# Design review: a minibinder against a Pseudomonadota toxin

The starting design was a 63-residue minibinder with three helices, modelled against a toxin from Pseudomonadota.

Starting design: MSKDDDDDYEKLYEKIKKELAKSGIKAKSLFAYAALSNSTPEEAEEWLKKIKKKYKKYKKKKR

Target, possibly one domain of the toxin: MKRLLFSPAAQRDVEGIWEYSADQWGVDQADHYVDMIGDACTSLATRLRQGVIVDAREGYRKLLVASHAIYYRDEDEAIAIIRVLHGRQDRARNLP

The two are predicted to dock like this:
Amino acid sequence: MKRLLFSPAAQRDVEGIWEYSADQWGVDQADHYVDMIGDACTSLATRLRQGVIVDAREGYRKLLVASHAIYYRDEDEAIAIIRVLHGRQDRARNLP
Amino acid sequence: MSKDDDDDYEKLYEKIKKELAKSGIKAKSLFAYAALSNSTPEEAEEWLKKIKKKYKKYKKKKR
């Protein structure tokens, strides 16, 4: 399994997702939703899944999970999670 | 050499998961991986403190 590395922006993204979900539906639902995203990240690191190439952004891939898109780079020693964006916000221009 | 590094990474991951579980946080895996992405142990600890504080805040809302 490759290492999972979260960018600072991705760390803020998952914090926000948990916080929004906890505010809307409670801590238990927020935990479950964030675990779903975590499982998807693990599936990338174990090569069980692979996201699609993000057009016009060399080296980026995207995997859809529930209402969010995981934007990542598949590097030699790591899966670098760059952003985790809501479906209405999942645009390549939001990538660094 | 990569065996020792992989073992250390996994041990630290499991340690962080256990610490988060003691705080009642069920989303342990994602937050543990995110914490391990920080450059220093001090930065990881600070990030984990922030997460624990948010969890405590939202548990008080009784939702």
């Amino acid at each position: 399994m490759k290492r999972l590395l979260f960018s600072p922006a991705a760390q803020r993204d998952v914090e926000g997702i948990w916080e929004y979900s906890a505010d809307q539906w409670g801590v238990d639902q927020a935990d479950h939703y964030v675990d779903m995203i975590g499982d998807a990240c693990t599936s990338l690191a174990t090569r069980l899944r692979q996201g699609v190439i993000v057009d016009a952004r060399e080296g980026y891939r995207k995997l859809l999970v529930a209402s969010h898109a995981i934007y990542y780079r598949d590097e030699d020693e790591a899966i670098a999670i760059i952003r985790v964006l809501h479906g209405r916000q999942d645009r390549a221009r939001n990538l660094p | 050499m990569s065996k020792d590094d992989d073992d250390d990474y996994e041990k630290l991951y499991e340690k962080i998961k256990k610490e988060l579980a003691k705080s009642g946080i069920k989303a342990k895996s994602l937050f543990a991986y995110a914490a391990l992405s920080n450059s220093t142990p001090e930065e990881a600890e600070e990030w984990l403190k922030k997460i624990k504080k948010k969890y405590k805040k939202y548990k008080k809302k009784k939702r």

The binder's second helix lay along a largely hydrophobic patch, with L30 against the target's F6, V14, V34 and G38. Binder residues Y33, A34 and S37 gathered around the same F6, while F31 met the target's W18. The third helix followed a more polar surface, pairing lysines with the target's E15, E19 and D23 and laying Y55 and Y58 against its W18. From the first helix, Y9 reached the target's R3 and L4.

Nothing was measured in the laboratory: all structures and binding outcomes here were computed.

## Variant 1: L12Y

Here L12Y kept predicted binding steady. Neither leucine nor tyrosine at this first-helix position made lasting contact with the target, so the ring apparently had nothing to engage. Elsewhere, binder A27 lost its packing against target D31. The starting design remained the baseline, the best design so far and the parent of the next variant.

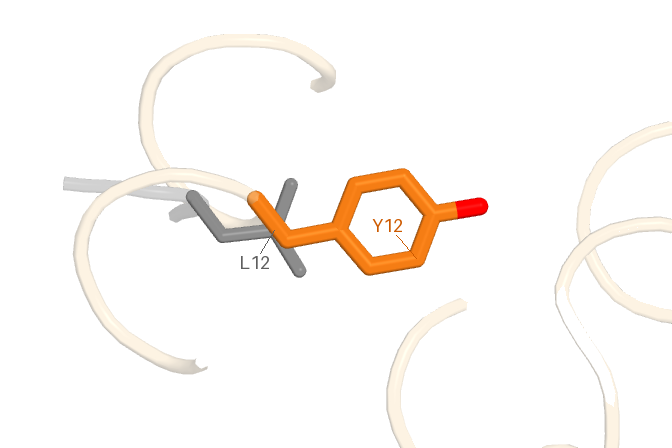
L12Y, with no target residue near enough to draw; close-ups show the old side chain in gray, the new one in orange and any target residues in blue. Throughout, dashed lines are the polar contacts of just the one model drawn; some don't hold up in repeat predictions, and the text doesn't count them.

## Variant 2: N38I

Taken alone, N38I was predicted to bind about as tightly as the baseline. In the loop after the second helix, asparagine had only grazed target Q11, whereas isoleucine settled against it. Binder L30 also reached target I37. The extra contact brought no clear benefit, and the baseline stood.

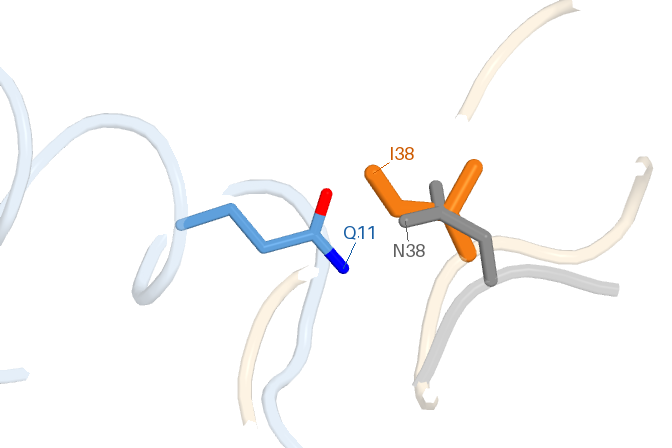
N38I beside target Q11.

## Variant 3: D6W

D6W appeared inconsequential for predicted binding. The first-helix aspartate had brushed target R3, and tryptophan spread across the target's M1, K2 and R3. Covering a charged and possibly mobile chain end may have been worth little. The swap was not kept.

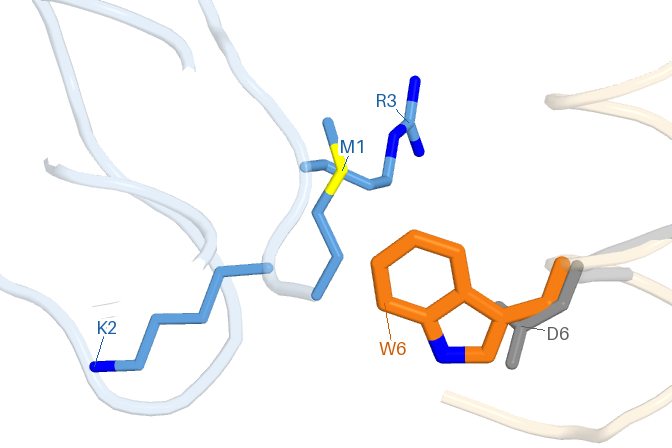
D6W with target M1, K2 and R3.

## Variant 4: Y9F

Y9F gave a binder computed to be roughly on par with the baseline. The ring still rested against target R3, but removing the hydroxyl ended a hydrogen bond to the backbone of target L4. Binder A27 also lost its packing against target D31. The hydrogen bond seemed dispensable, though with nothing gained, tyrosine stayed.

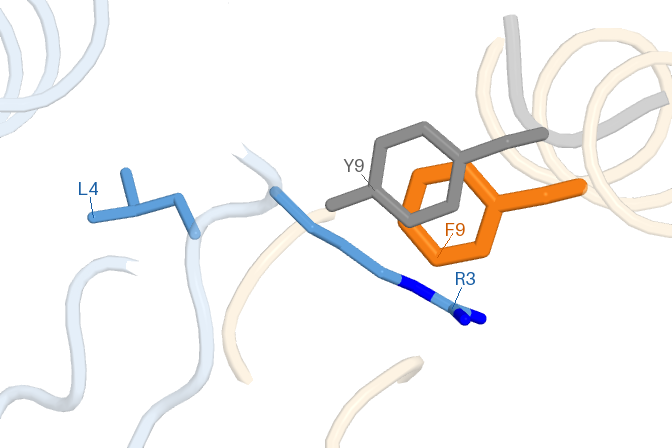
Y9F with target R3 and L4.

## Variant 5: D4F, D7E, F31Y and N38I

With D4F, D7E, F31Y and N38I built in, the binder was predicted to be a tighter partner. Positions 4 and 7 in the first helix had no stable target contact before or after. In the second helix, F31 had leaned on target W18, while Y31 lightly touched the target's V14, W18 and V34. Binder I38 again settled against target Q11.

Other contacts shifted too. Binder D5 gained a backbone hydrogen bond to target R3, and binder A27 traded packing against target D31 for a backbone hydrogen bond to it and contact with target D35. The salt bridge from binder K26 to target D28 disappeared, as did the hydrogen bond from binder Y58 to target E19. No single swap could be credited, and N38I alone had been neutral. All four entered the baseline.

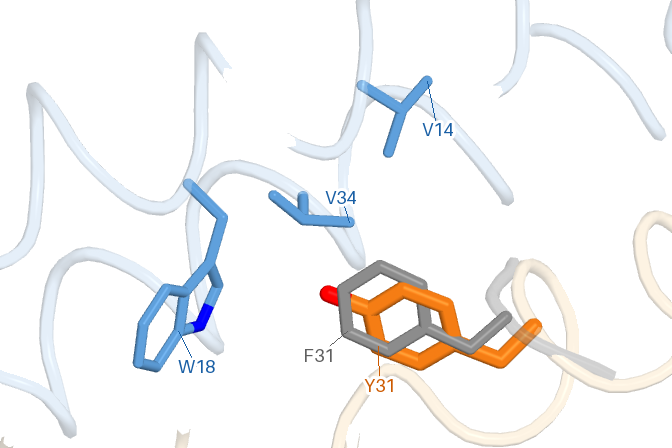
F31Y among target V14, W18 and V34.

## Variant 6: K53E

When it came to K53E, predicted binding got better. Neither residue at this third-helix position held a target contact, so the contacts did not explain the gain. Glutamate may have steadied the lysine-rich helix by easing charge repulsion. The swap was carried forward.

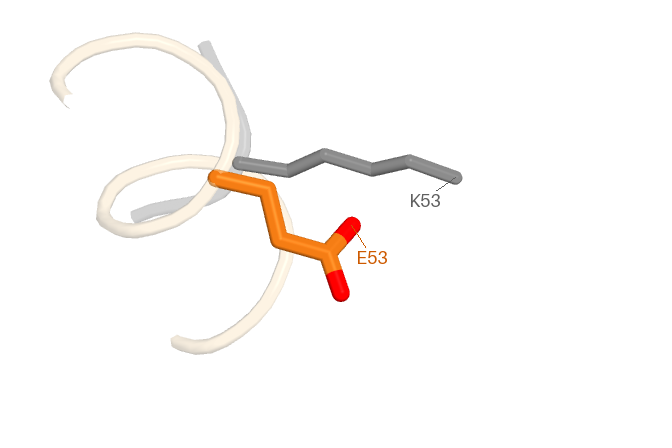
K53E, with no target residue close enough to show.

## Variant 7: I25T

Here I25T lowered predicted binding sharply. The isoleucine, in the loop before the second helix, had made only glancing contact with target D31, yet with threonine the binder could not be reliably placed on the target. The larger, nonpolar side chain may have supported the binder's own fold. The baseline kept I25.

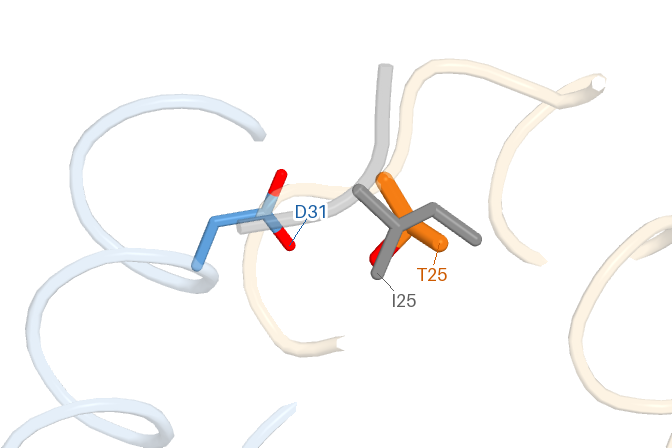
I25T near target D31.

## Variant 8: K28A

On its own, K28A was predicted to bind more tightly than the baseline. Position 28, early in the second helix, had no lasting target contact in either form, but nearby binder Y31 now rested against target V34. Alanine favors helices, so the benefit may have come indirectly from a better-seated helix. K28A joined the baseline.

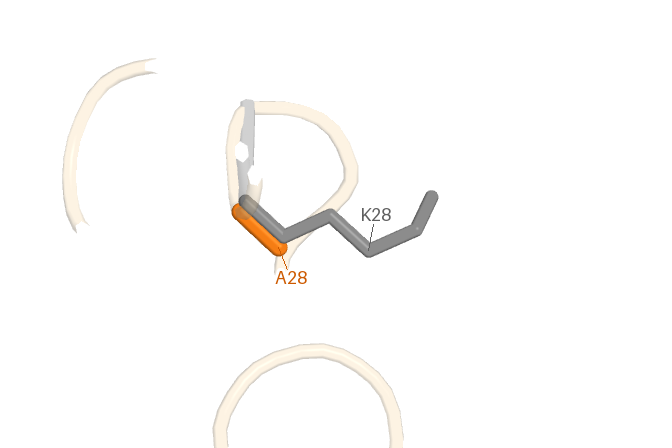
K28A, with no target residue within drawing distance.

## Variant 9: Y33F

Y33F appeared highly detrimental to predicted binding. This second-helix ring still met the target's M1, L4 and F6, but binder L30 lost target F6 and binder Y31 lost target V34. The hydroxyl had no identified hydrogen bond to the target, so its role was uncertain; it may have helped hold the helix in position. The swap was dropped.

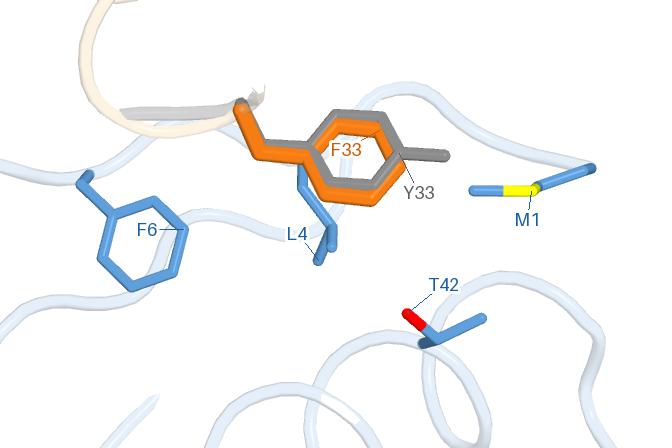
Y33F with target M1, L4, F6 and T42.

## Variant 10: Y9E, S37I, W47T and K62N

Y9E, S37I, W47T and K62N gave a binder computed to be far looser than the baseline, with no dependable bound arrangement. Beforehand, binder Y9 had met target R3, and binder S37 had fitted against target L5 and F6, hydrogen bonding to the latter's backbone. Binder W47 had covered target Q11 and E15 and hydrogen bonded to that glutamate, while K62 had no stable contact.

An isoleucine side chain cannot make serine's hydrogen bond, and threonine cannot fill tryptophan's space. Either could have hurt, but neither was isolated. None of the swaps was kept.

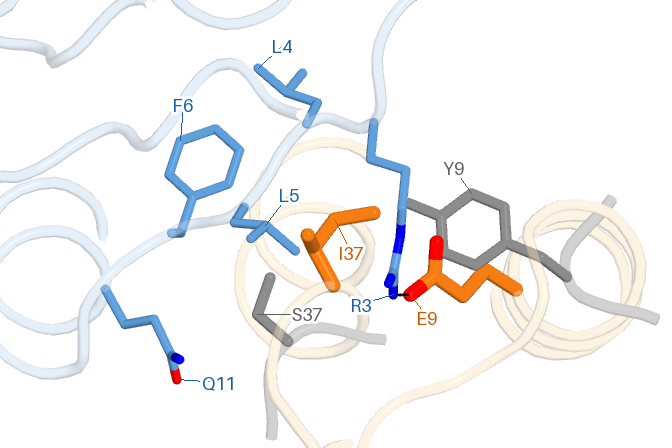
S37I and Y9E with target R3, L4, L5, F6 and Q11.

## Variant 11: D5N, D6P, Y33F and I51V

With D5N, D6P, Y33F and I51V introduced, the binder was predicted to be a much looser partner. In the baseline, binder D6 formed a salt bridge with target R3; proline merely brushed target M1. Binder positions 5 and 51 lost faint contacts with target R3 and E15, respectively. F33 kept the tyrosine's partners and added target T42.

Binder A27 also lost its hydrogen bond to target D31, and binder Y31 and A34 came away from target V34 and F6. Y33F had been damaging alone and may have sufficed, although proline could also have disturbed the first helix. The baseline was unchanged.

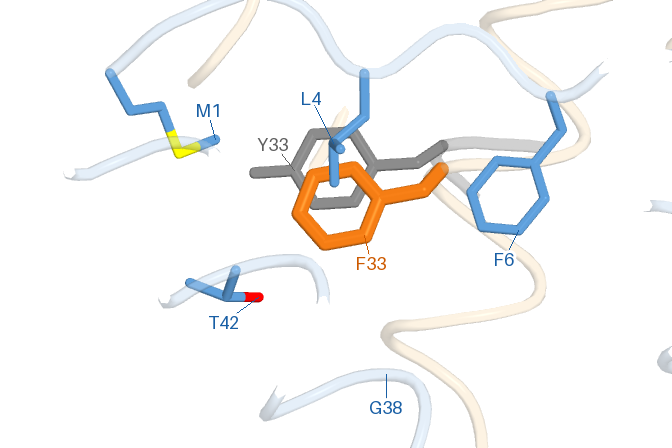
Y33F with target M1, L4, F6, G38 and T42.

## Variant 12: A27N

As for A27N, predicted binding got much worse. This loop alanine had nestled against target V34 and D35 while its backbone hydrogen bonded to target D31. Asparagine retained only the D35 contact. Binder K26 also lost its backbone hydrogen bond to target D31, and binder K59 left target V27. The larger, polar side chain probably prevented the loop's close approach, and alanine stayed.

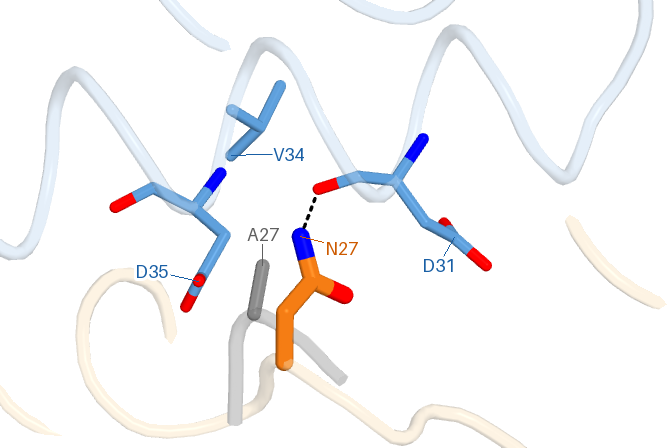
A27N with target D31, V34 and D35.

## Variant 13: Y33F, W47Y, K50F and K59I

Here Y33F, W47Y, K50F and K59I lowered predicted binding greatly, leaving no trustworthy model of the complex. Besides altering the ring against target M1, L4 and F6, the set replaced two polar partners of target E15: the hydrogen-bonding W47 and the salt-bridging K50. Binder K59 had lain against target V27. Phenylalanine cannot offset a glutamate's charge, but with Y33F present, the cost of the third-helix swaps was unknown. All were discarded.

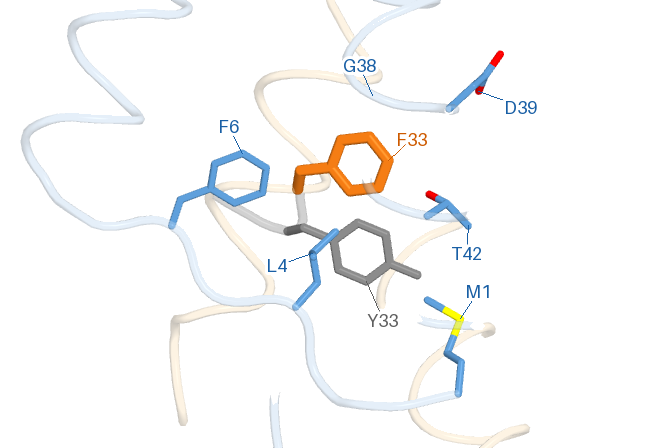
Y33F with target M1, L4, F6, G38, D39 and T42.

## Variant 14: Y31V

Taken alone, Y31V was predicted to bind far less tightly than the baseline. Tyrosine had rested against target V34, and with valine the binder's placement became uncertain. Both phenylalanine and tyrosine had been accommodated here, suggesting that the space among target V14, W18 and V34 called for a large ring. Valine is also less suited to a helix. Y31 was retained.

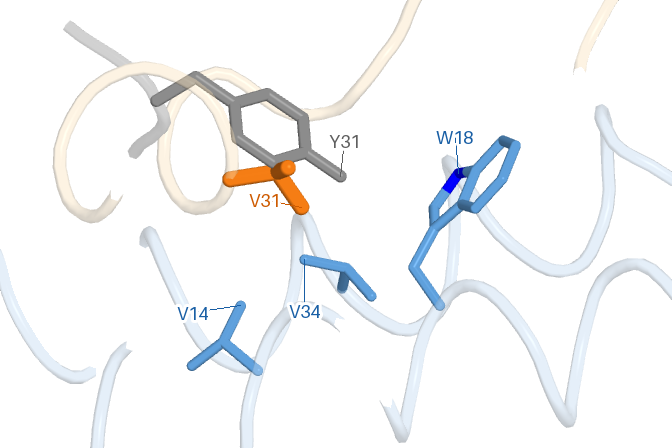
Y31V among target V14, W18 and V34.

## Variant 15: L30I, Y31L, S37Q and K50D

Together, L30I, Y31L, S37Q and K50D appeared severely detrimental to predicted binding. Binder I30 kept the target's F6, V34 and G38 but lost its V14 and I37. Binder L31 gave up target V34 and only skimmed V14. Binder Q37 preserved the hydrogen bond to target F6 but lost L5, and D50 ended the salt bridge to target E15.

Binder A34 gained target Q11, but A27 lost its links to target D31 and D35, and Y33 lost target M1. The second helix seemed to fit less well overall, though the blame could not be divided. The baseline stood.

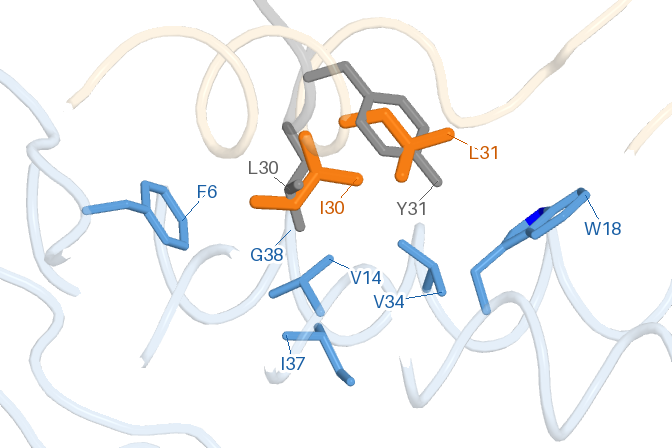
L30I and Y31L with target F6, V14, W18, V34, I37 and G38.

## Variant 16: Y9F, A27L, Y31E and Y55F

Y9F, A27L, Y31E and Y55F gave a binder computed to be much looser than the baseline, with no reliable position on the target. Leucine added bulk where A27 had fitted against target V34 and D35, and glutamate put charge where Y31 had met that same nonpolar valine. Y55F removed the hydroxyl from a residue that had hydrogen bonded to target W18 and D31. Any of these could have contributed, whereas Y9F, beside target R3, had been neutral in the starting design. None was carried forward.

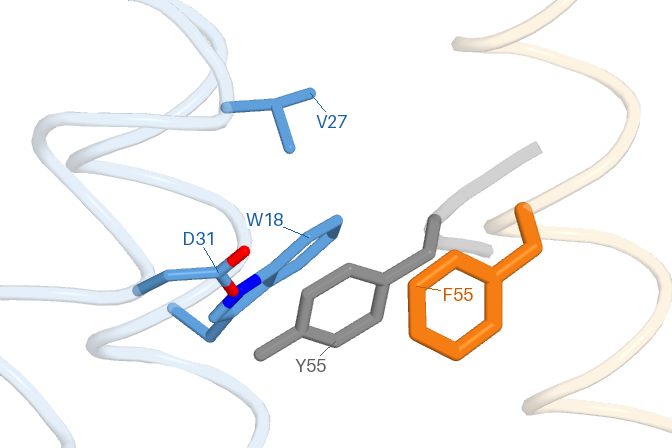
Y55F with target W18, V27 and D31.

## The final design: D4F, D7E, K28A, F31Y, N38I and K53E

The best design was variant 8, which accumulated these six swaps. It was predicted to bind far better than the start, and its interface was modelled with confidence.

Final design: MSKFDDEDYEKLYEKIKKELAKSGIKAASLYAYAALSISTPEEAEEWLKKIKEKYKKYKKKKR

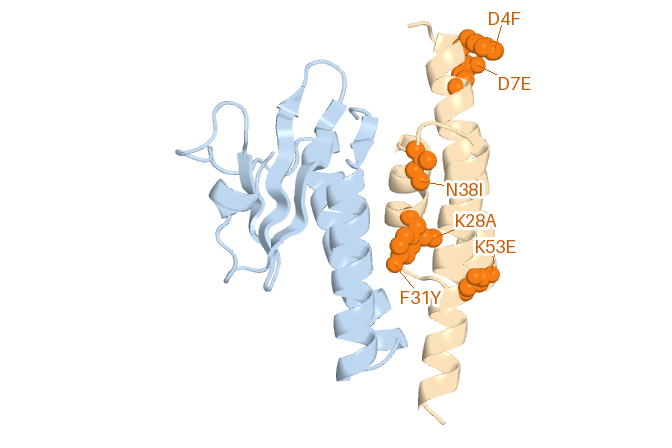
The whole final complex, with the target in pale blue, the binder in pale orange and side chains that differ from the start as orange spheres.

## What this target wanted from a binder

The predictions favored a second helix fitted closely to the target's F6, V14 and V34, with leucine at binder position 30, an aromatic ring at 31 and tyrosine at 33. Alanine at 27 suited the tight approach to target D31 and D35, and isoleucine was preferred to threonine at 25. Single swaps supported the choices at 25, 27, 31 and 33. The case for L30, and for the small A34 and S37 beside target F6, rested on contacts or combined swaps.

Along the third helix, the favored design met target E15 and E19 with the hydrogen-bond donor W47 and the positive K50 and K54, and covered target W18 with Y55 and Y58. None of these was tested alone.

Added contact at binder position 6 or 38 did little by itself, whereas K28A and K53E improved predicted binding without any steady target contact. The predictions therefore favored tuning such supporting positions, while avoiding extra bulk at 27, a small side chain at 31, a smaller polar one at 25 and loss of the hydroxyl at 33.